# Designing a minibinder for a LysR family regulator

Our starting design is a helical minibinder of 75 residues, and it has no reliably predicted position on its target, a LysR family transcriptional regulator from Gammaproteobacteria. All structures and binding outcomes here are computed, not measured.

Starting design: PSEEDMKQALRDAARELGKELEDFDLDDMSDKNMDIFPEFMQHVMAGEPLSEELKEEIKQVIDDLIEIEKAKKNN

Target: MHWDDLRVFLAVAREGSISGGARRLNVQHSTVSRRLLQLEKDLGTRLLERKPSGYELTEAGEELKRSASRMELEFLDCEGALAGRTVSCVATCMSRPSTTWRRVS

Computed backbone of the complex, before any changes:
């Protein structure tokens, strides 16, 4: 499983369509489709289910969305912390900052 | 699955429908057709039978791609 695949999944999950995810990421539809298929194969489960209204998350997909979204927020918090200083912030990236947690979404 | 694997799956499906699909680009599919495609590929990769509804949707995807291919060939 690759972080880039999780980012593709998040975009599709948030947009509700393959085409929406592709536009959000500025990549081709086939790239999005391939990465999603690979991610589901790697995990051995389906993450998305196609419905007349668009894609919906499976139970596994909802769980992955929550986990990946949290990881994204911690990554952005880490970037913010590093911008003002040169430190290793691995431990800091795994925790929520007390003053700026809302701005990263 | 590689892009060639995905394209080969569509060629195979077209052949089963009595049609030929050779020179196409996956990114020529409309947004709606592209939204159907991952479910189709999941069934192909797992060796699962397609539902009747999915078969009809894939038939439409294949027909659309054939028309695009014809337009490119016919000038």
């Amino acid at each position: 499983m690759h972080w880039d695949d999780l980012r593709v999944f998040l975009a599709v999950a948030r947009e509700g369509s393959i085409s929406g995810g592709a536009r959000r990421l500025n990549v081709q539809h086939s790239t999005v489709s391939r990465r999603l298929l690979q991610l589901e194969k790697d995990l051995g489960t389906r993450l998305l289910e196609r419905k007349p209204s668009g894609y919906e998350l499976t139970e596994a997909g909802e769980e992955l969305k929550r986990s990946a979204s949290r990881m994204e927020l911690e990554f952005l918090d880490c970037e913010g912390a590093l911008a003002g200083r040169t430190v290793s912030c691995v431990a800091t990236c795994m925790s929520r900052p007390s003053t700026t947690w809302r701005r990263v979404s | 699955p590689s892009e060639e694997d995905m394209k080969q799956a569509l060629r195979d499906a077209a052949r089963e429908l009595g049609k030929e699909l050779e020179d196409f680009d996956l990114d020529d599919m409309s947004d709606k057709n592209m939204d159907i495609f991952p479910e189709f590929m999941q069934h192909v990769m797992a060796g699962e039978p397609l539902s009747e509804e999915l078969k009809e949707e894939i038939k439409q995807v294949i027909d659309d791609l054939i028309e695009i291919e014809k337009a490119k060939k016919n000038n």

Each new design is made from the best so far, the incumbent, and compared with it. Changes are always to the binder.

## D27S and E39D

Tell me if D27S with E39D compromises binding. Yes, predicted binding is compromised.

Loop position 27 loses its negative charge, while position 39 in helix 2 keeps its charge on a shorter side chain. Neither design can be placed reliably, so contacts cannot explain the decline. We keep the starting design.

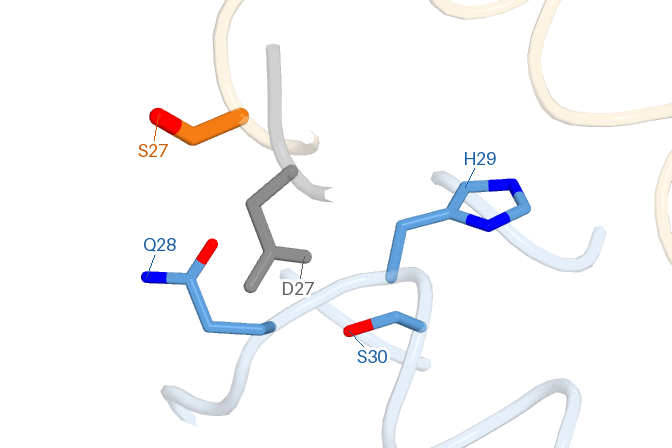
D27S near target Q28, H29 and S30, with the old side chain gray, the new one orange and target residues blue. These views use one predicted model apiece and draw its polar contacts as dashes; the text goes by what most predictions agree on, which may be fewer bonds.

## P38E and Q42D

Do P38E and Q42D compromise recognition of the target? Yes, modelled recognition suffers.

Both add negative charge to helix 2, replacing a rigid ring and a neutral amide. With placement still uncertain, we cannot trace the loss to either. The starting design stays.

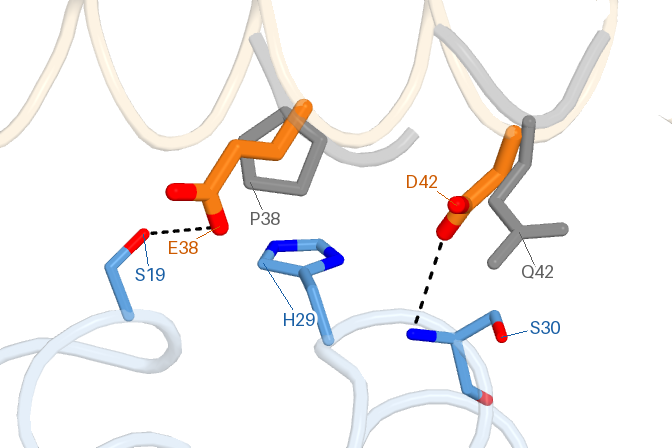
P38E and Q42D near target S19, H29 and S30, with the old binder laid onto the new pose.

## E22K and L54M

How would E22K and L54M change the binder's engagement with the target? They strengthen predicted engagement.

The binder now takes a definite position. Yet K22, a charge reversal in a loop, makes no lasting target contact, and the flexible M54 in helix 3 only grazes target R50. These contacts do not explain the gain. Both changes go forward in the new incumbent.

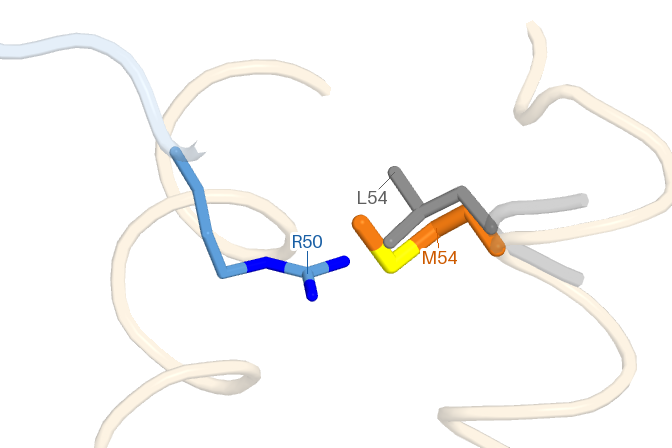
L54M beside target R50.

## P1T and D27Y

Tighter or looser binding after P1T and D27Y? Much looser, by prediction.

In the incumbent, the terminal P1 rests on target L37. Binder D27 lies against target Q28 and S30, hydrogen bonding to S30 and to the backbone of H29 and S30. A small carboxylate suits such donors, and a bulky tyrosine probably cannot stand in for it. The binder loses its defined position, though either change could be responsible.

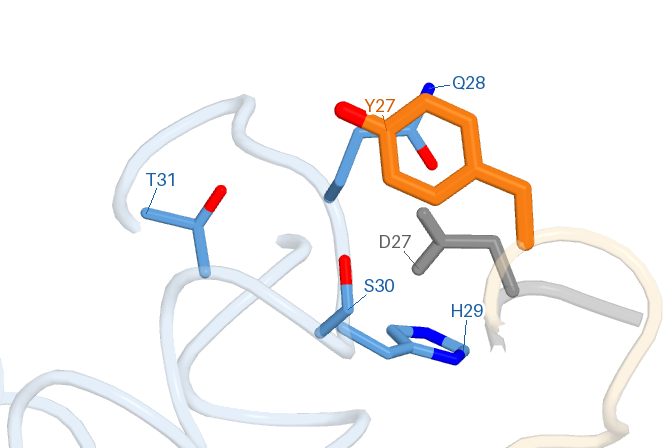
D27Y laid onto the incumbent's pose, near target Q28, H29, S30 and T31.

## D27L and D31A

Tell me whether D27L and D31A compromise binding. Yes, computed binding is severely compromised.

Leucine's side chain cannot make the hydrogen bonds of D27. In helix 2, D31 touches target S19 and forms a salt bridge with target R23, which alanine cannot do. Stripping both polar attachments may be why this design finds no clear placement.

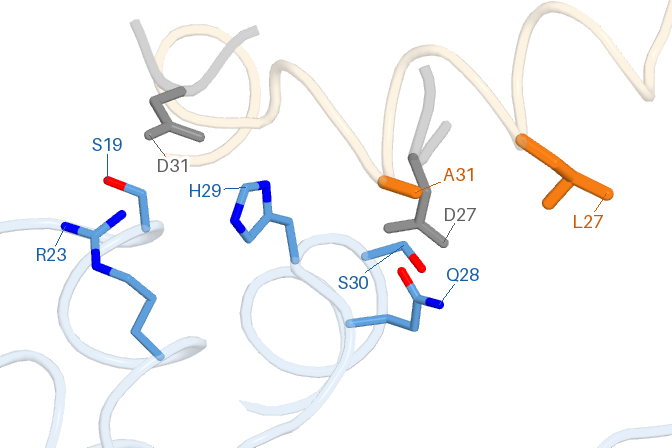
D27L and D31A laid onto the incumbent's pose, near target S19, R23, Q28, H29 and S30.

## I36L and E39P

Does I36L with E39P compromise recognition? Yes, predicted recognition falls sharply.

Both sit in helix 2, where I36 only brushes target R50 while E39 lies against it in a salt bridge. Proline removes that charge and lacks the backbone NH a helix normally uses. That makes E39P the likelier reason the binder no longer settles, although the pair leaves this unproven.

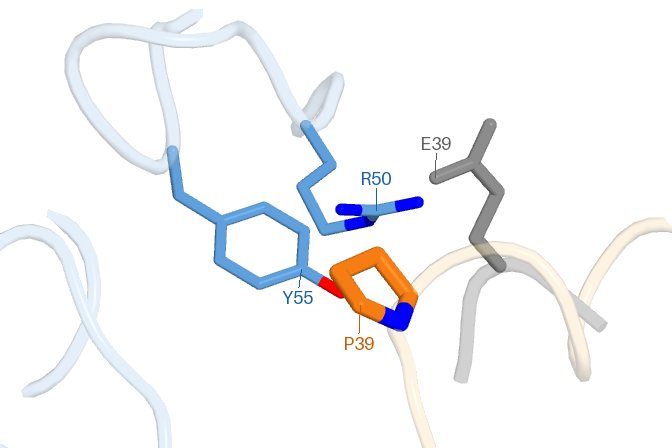
E39P laid onto the incumbent's pose, near target R50 and Y55.

## E3Q and E48M

How would E3Q and E48M alter engagement? They greatly weaken it in the model.

E3 in helix 1 scarcely reaches target R34, and loop residue E48 has no consistent partner, yet the binder's position becomes uncertain. The contacts offer little explanation. Losing two negative charges might reduce attraction to an arginine-rich surface.

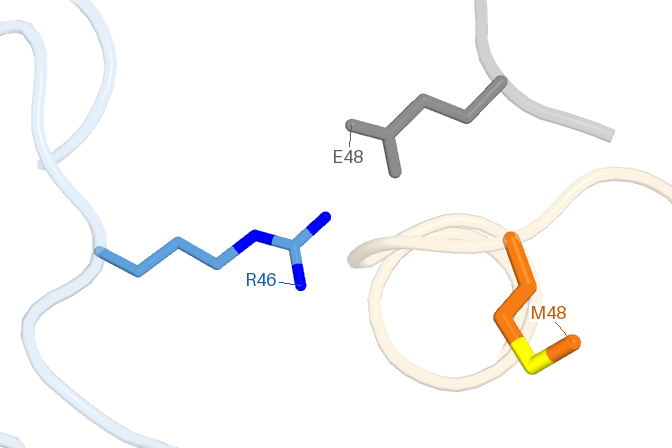
E48M laid onto the incumbent's pose, near target R46.

## L26K and M41V

Tighter or looser after L26K and M41V? Predicted binding is far looser.

The incumbent's loop residue L26 leans on target S30, and M41 in helix 2 leans on target L37. Lysine brings charge where a nonpolar side chain sat, while valine is shorter than methionine and less comfortable in a helix. Either could explain why no dependable pose remains.

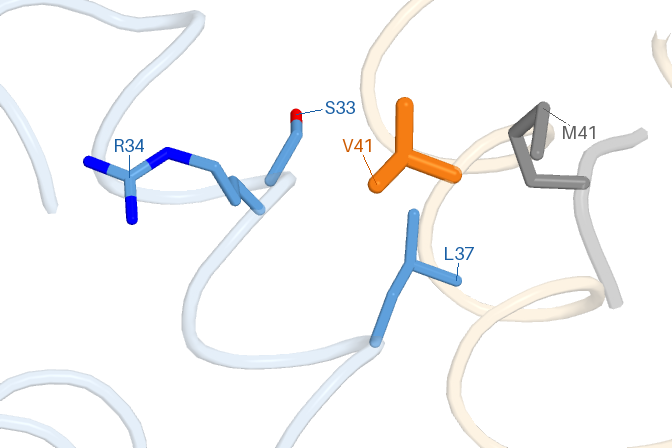
M41V laid onto the incumbent's pose, near target S33, R34 and L37.

## P38L

Tell me if P38L compromises binding. It doesn't; it greatly strengthens predicted binding.

Proline at this helix 2 position touches only target I18. Leucine reaches target I18, S33, L37 and Y55, apparently filling a largely hydrophobic patch, and it may steady the helix too.

Elsewhere, binder M6 now meets target L37, binder M34 meets target S30, and binder E39 gains a backbone hydrogen bond to target Y55. In exchange, binder D35 leaves target S17 and I18, and binder Q42 leaves target L37. Made alone, P38L earns the credit and joins E22K and L54M in the incumbent.

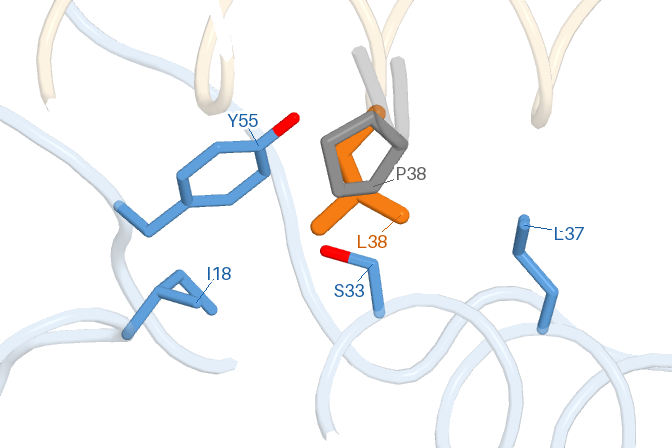
P38L among target I18, S33, L37 and Y55.

## E39K and E48D

Do E39K and E48D compromise recognition? Yes, modelled recognition is badly compromised.

The incumbent's E48 now forms a salt bridge with target R46, and aspartate preserves it. K39 still touches target R50 and keeps the backbone bond to target Y55, but the salt bridge with R50 is gone. Placing a positive charge beside that arginine is the probable cost, though it is not tested alone.

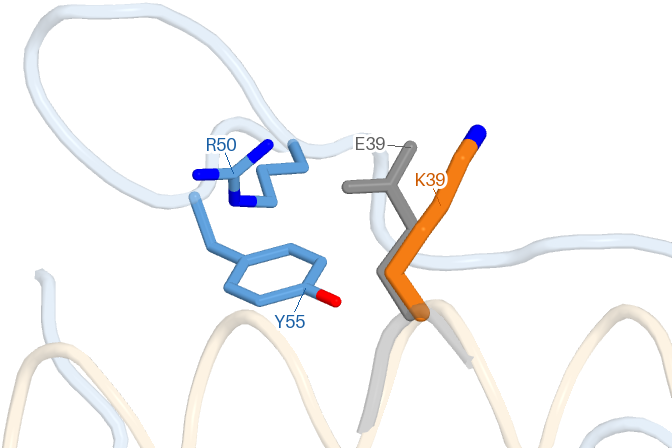
E39K beside target R50 and Y55.

## D63E

How would D63E change engagement? It leaves predicted engagement about the same.

This helix 3 position makes no persistent target contact with either acid. Lengthening the side chain while keeping its charge seems to matter little, and the incumbent retains D63.

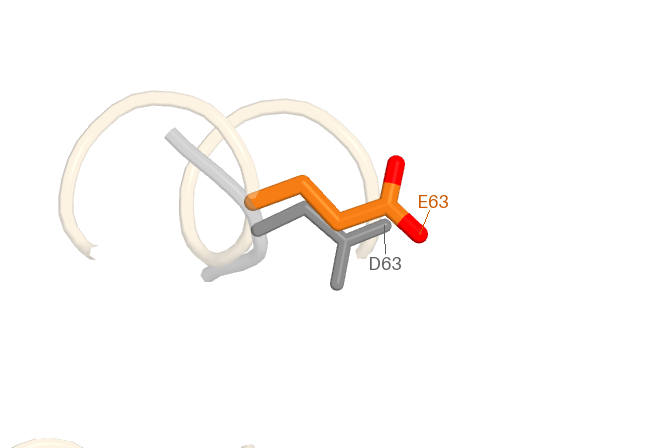
D63E, with no target residue close enough to draw.

## E39D and Q42R

Tighter or looser binding with E39D and Q42R? Looser, as computed.

D39 keeps the glutamate's contacts and adds a salt bridge to target R46. In helix 2, Q42 hydrogen bonds to target E40 and the backbone of target L48 while resting on R46. Arginine keeps the backbone bond and forms a salt bridge with E40, but brings positive charge close to R46. That repulsion may outweigh the new bridges. Binder M6 also loses touch with target L37.

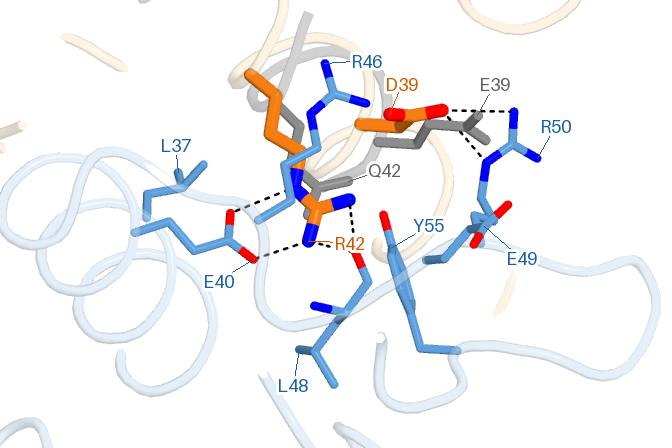
E39D and Q42R among target residues including E40, R46, L48, R50 and Y55.

## D27H and Q42E

Tell me if D27H with Q42E compromises binding. Yes, binding is predicted to suffer greatly.

Histidine replaces the small acid that hydrogen bonds to target S30 and its backbone. Glutamate at 42 lacks glutamine's donor group and would face target E40 with a like charge. Both are plausible reasons why the binder can no longer be placed with confidence.

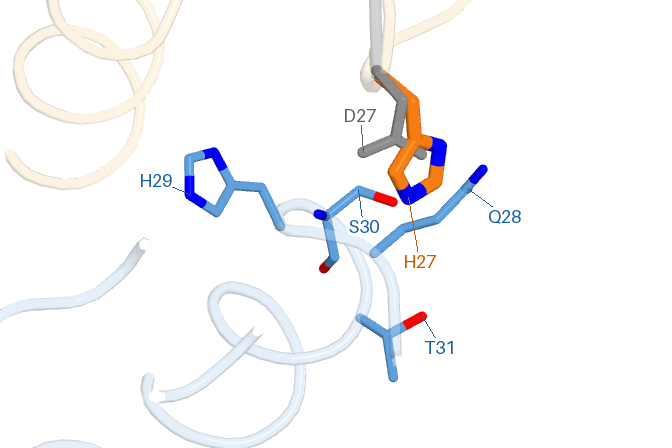
D27H laid onto the incumbent's pose, near target Q28, H29, S30 and T31.

## M6W

Does M6W compromise recognition of the target? Yes, and the predicted loss is large.

From helix 1, M6 lies against target R34 and L37. Methionine can bend to fit, whereas tryptophan carries a broad, rigid ring system. This change alone leaves the binder without a clear pose, suggesting that the site cannot accommodate that shape.

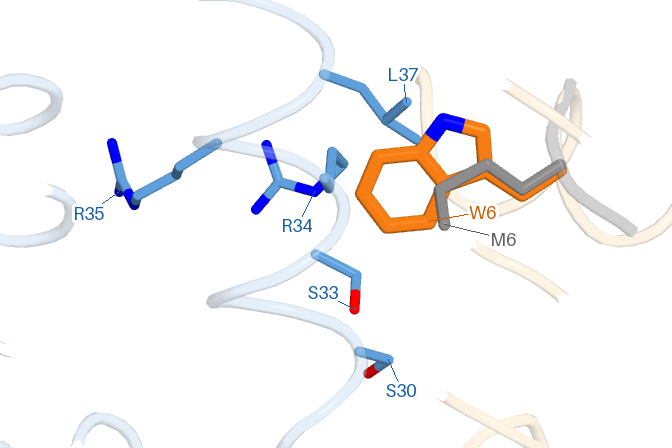
M6W laid onto the incumbent's pose, near target residues including S33, R34 and L37.

## E39F

How would E39F affect engagement? It weakens modelled engagement.

Phenylalanine spreads across target L48, E49, R50 and Y55, but gives up the salt bridge to R50 and the backbone bond to Y55. Binder D35 also loses its backbone bond to Y55, and binder M6 parts from target L37. Broader packing apparently does not repay these losses.

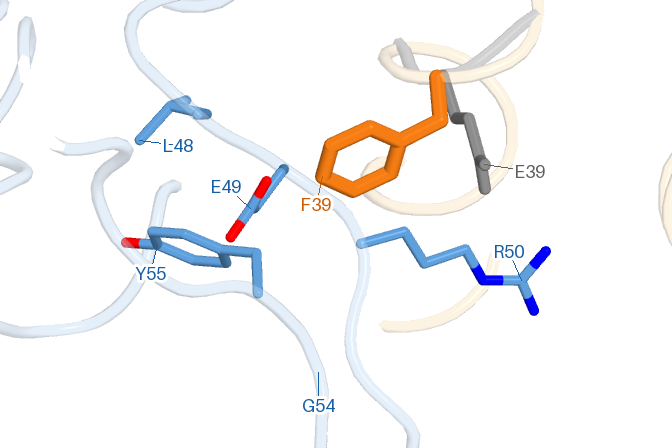
E39F among target L48, E49, R50, G54 and Y55.

## Q42R

Tighter or looser after Q42R alone? The prediction is looser.

R42 again pairs with target E40 and bonds to the backbone of target L48, now also resting against that leucine, but it sits near the positive target R46. Meanwhile, binder E39 switches its salt bridge from target R50 to R46. Arginine is thus unfavorable even without E39D, probably because a neutral amide fits better between opposite charges.

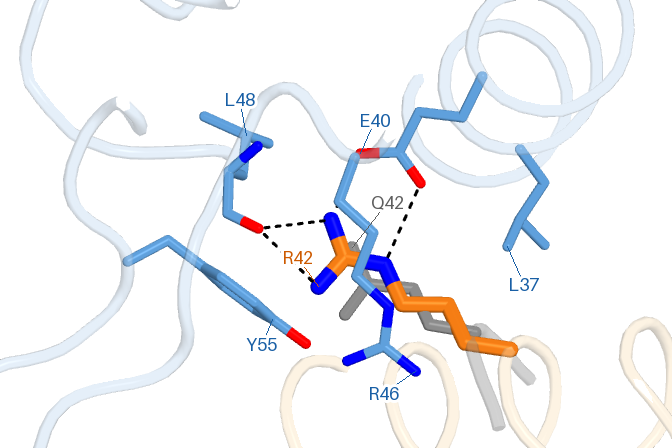
Q42R among target L37, E40, R46, L48 and Y55.

## M6P and E48I

Tell me whether M6P and E48I compromise binding. Yes, computed binding drops steeply.

Proline removes the long side chain that meets target R34 and L37, and may distort helix 1. Isoleucine cannot keep the salt bridge from E48 to target R46. No reliable placement survives, and we cannot divide the blame.

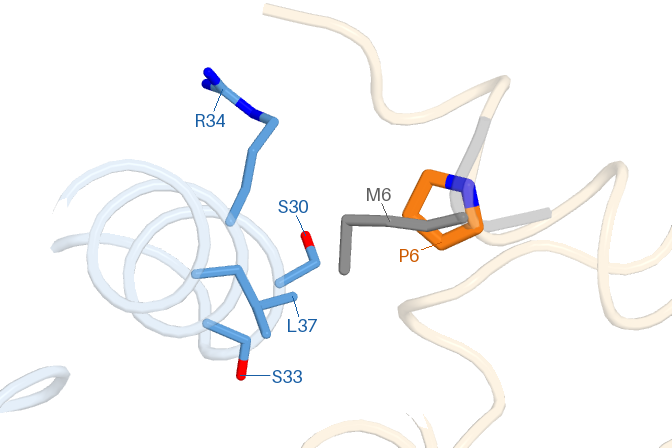
M6P laid onto the incumbent's pose, near target S30, S33, R34 and L37.

## M54L and D64N

Do M54L and D64N compromise recognition? No, predicted recognition improves.

Both lie in helix 3. The restored L54 only skims target R50, as methionine does, and position 64 loses a negative charge with no regular target contact before or after. Binder M45 even loses its contact with target L37, so the contacts leave this gain unexplained. Both changes are kept.

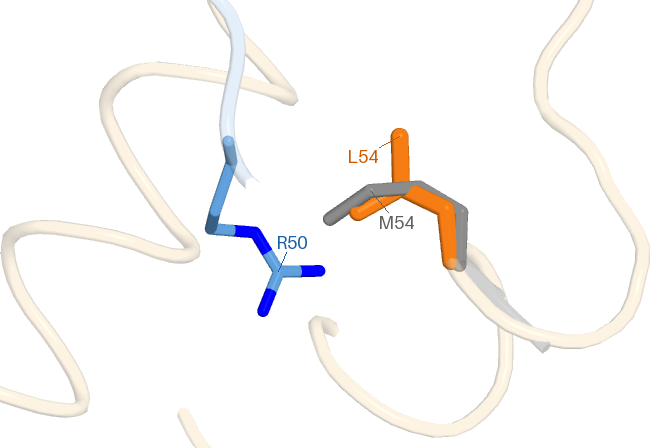
M54L beside target R50.

## What this target wants from a binder

That last design is the best overall, with far better predicted binding than the start and a confidently modelled interface. With position 54 back to leucine, it differs from the start by E22K, P38L and D64N.

Final design: PSEEDMKQALRDAARELGKELKDFDLDDMSDKNMDIFLEFMQHVMAGEPLSEELKEEIKQVIDNLIEIEKAKKNN

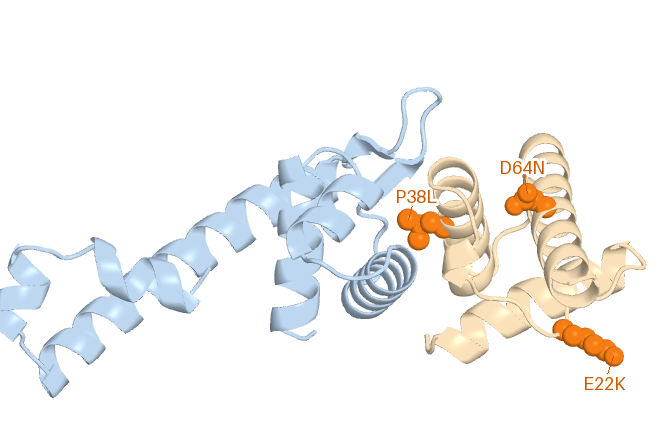
The final complex, with the target pale blue, the binder pale orange and side chains that differ from the start as orange spheres.

The predictions favor an interface built on binder helix 2. The clearest preference is for leucine at 38, set against target I18, S33, L37 and Y55. Beside it, they favor glutamate at 39 to pair with target R50, and neutral glutamine at 42 between target E40 and R46. Along the same helix, D31 meets target S19 and D35 bonds to target Y55, while M34, M41 and M45 cover target H29 and S30, L37, and K41, respectively.

Around that helix, the favored design has a flexible methionine at 6, nonpolar contacts from P1 and L26, and a small hydrogen bond acceptor, D27, at target S30. Binder E48 and E57 answer target R46 and R50. Of these outer positions, only 6 is tested alone, so the others are less certain.

The predictions argue against tryptophan at 6, phenylalanine at 39 and arginine at 42. Paired changes also caution against replacing D27, putting proline at 6 or 39, reversing the charge at 39, making 42 acidic or removing the acid at 48. Added packing or a new salt bridge has to be weighed against the contacts it displaces and the charges next to it.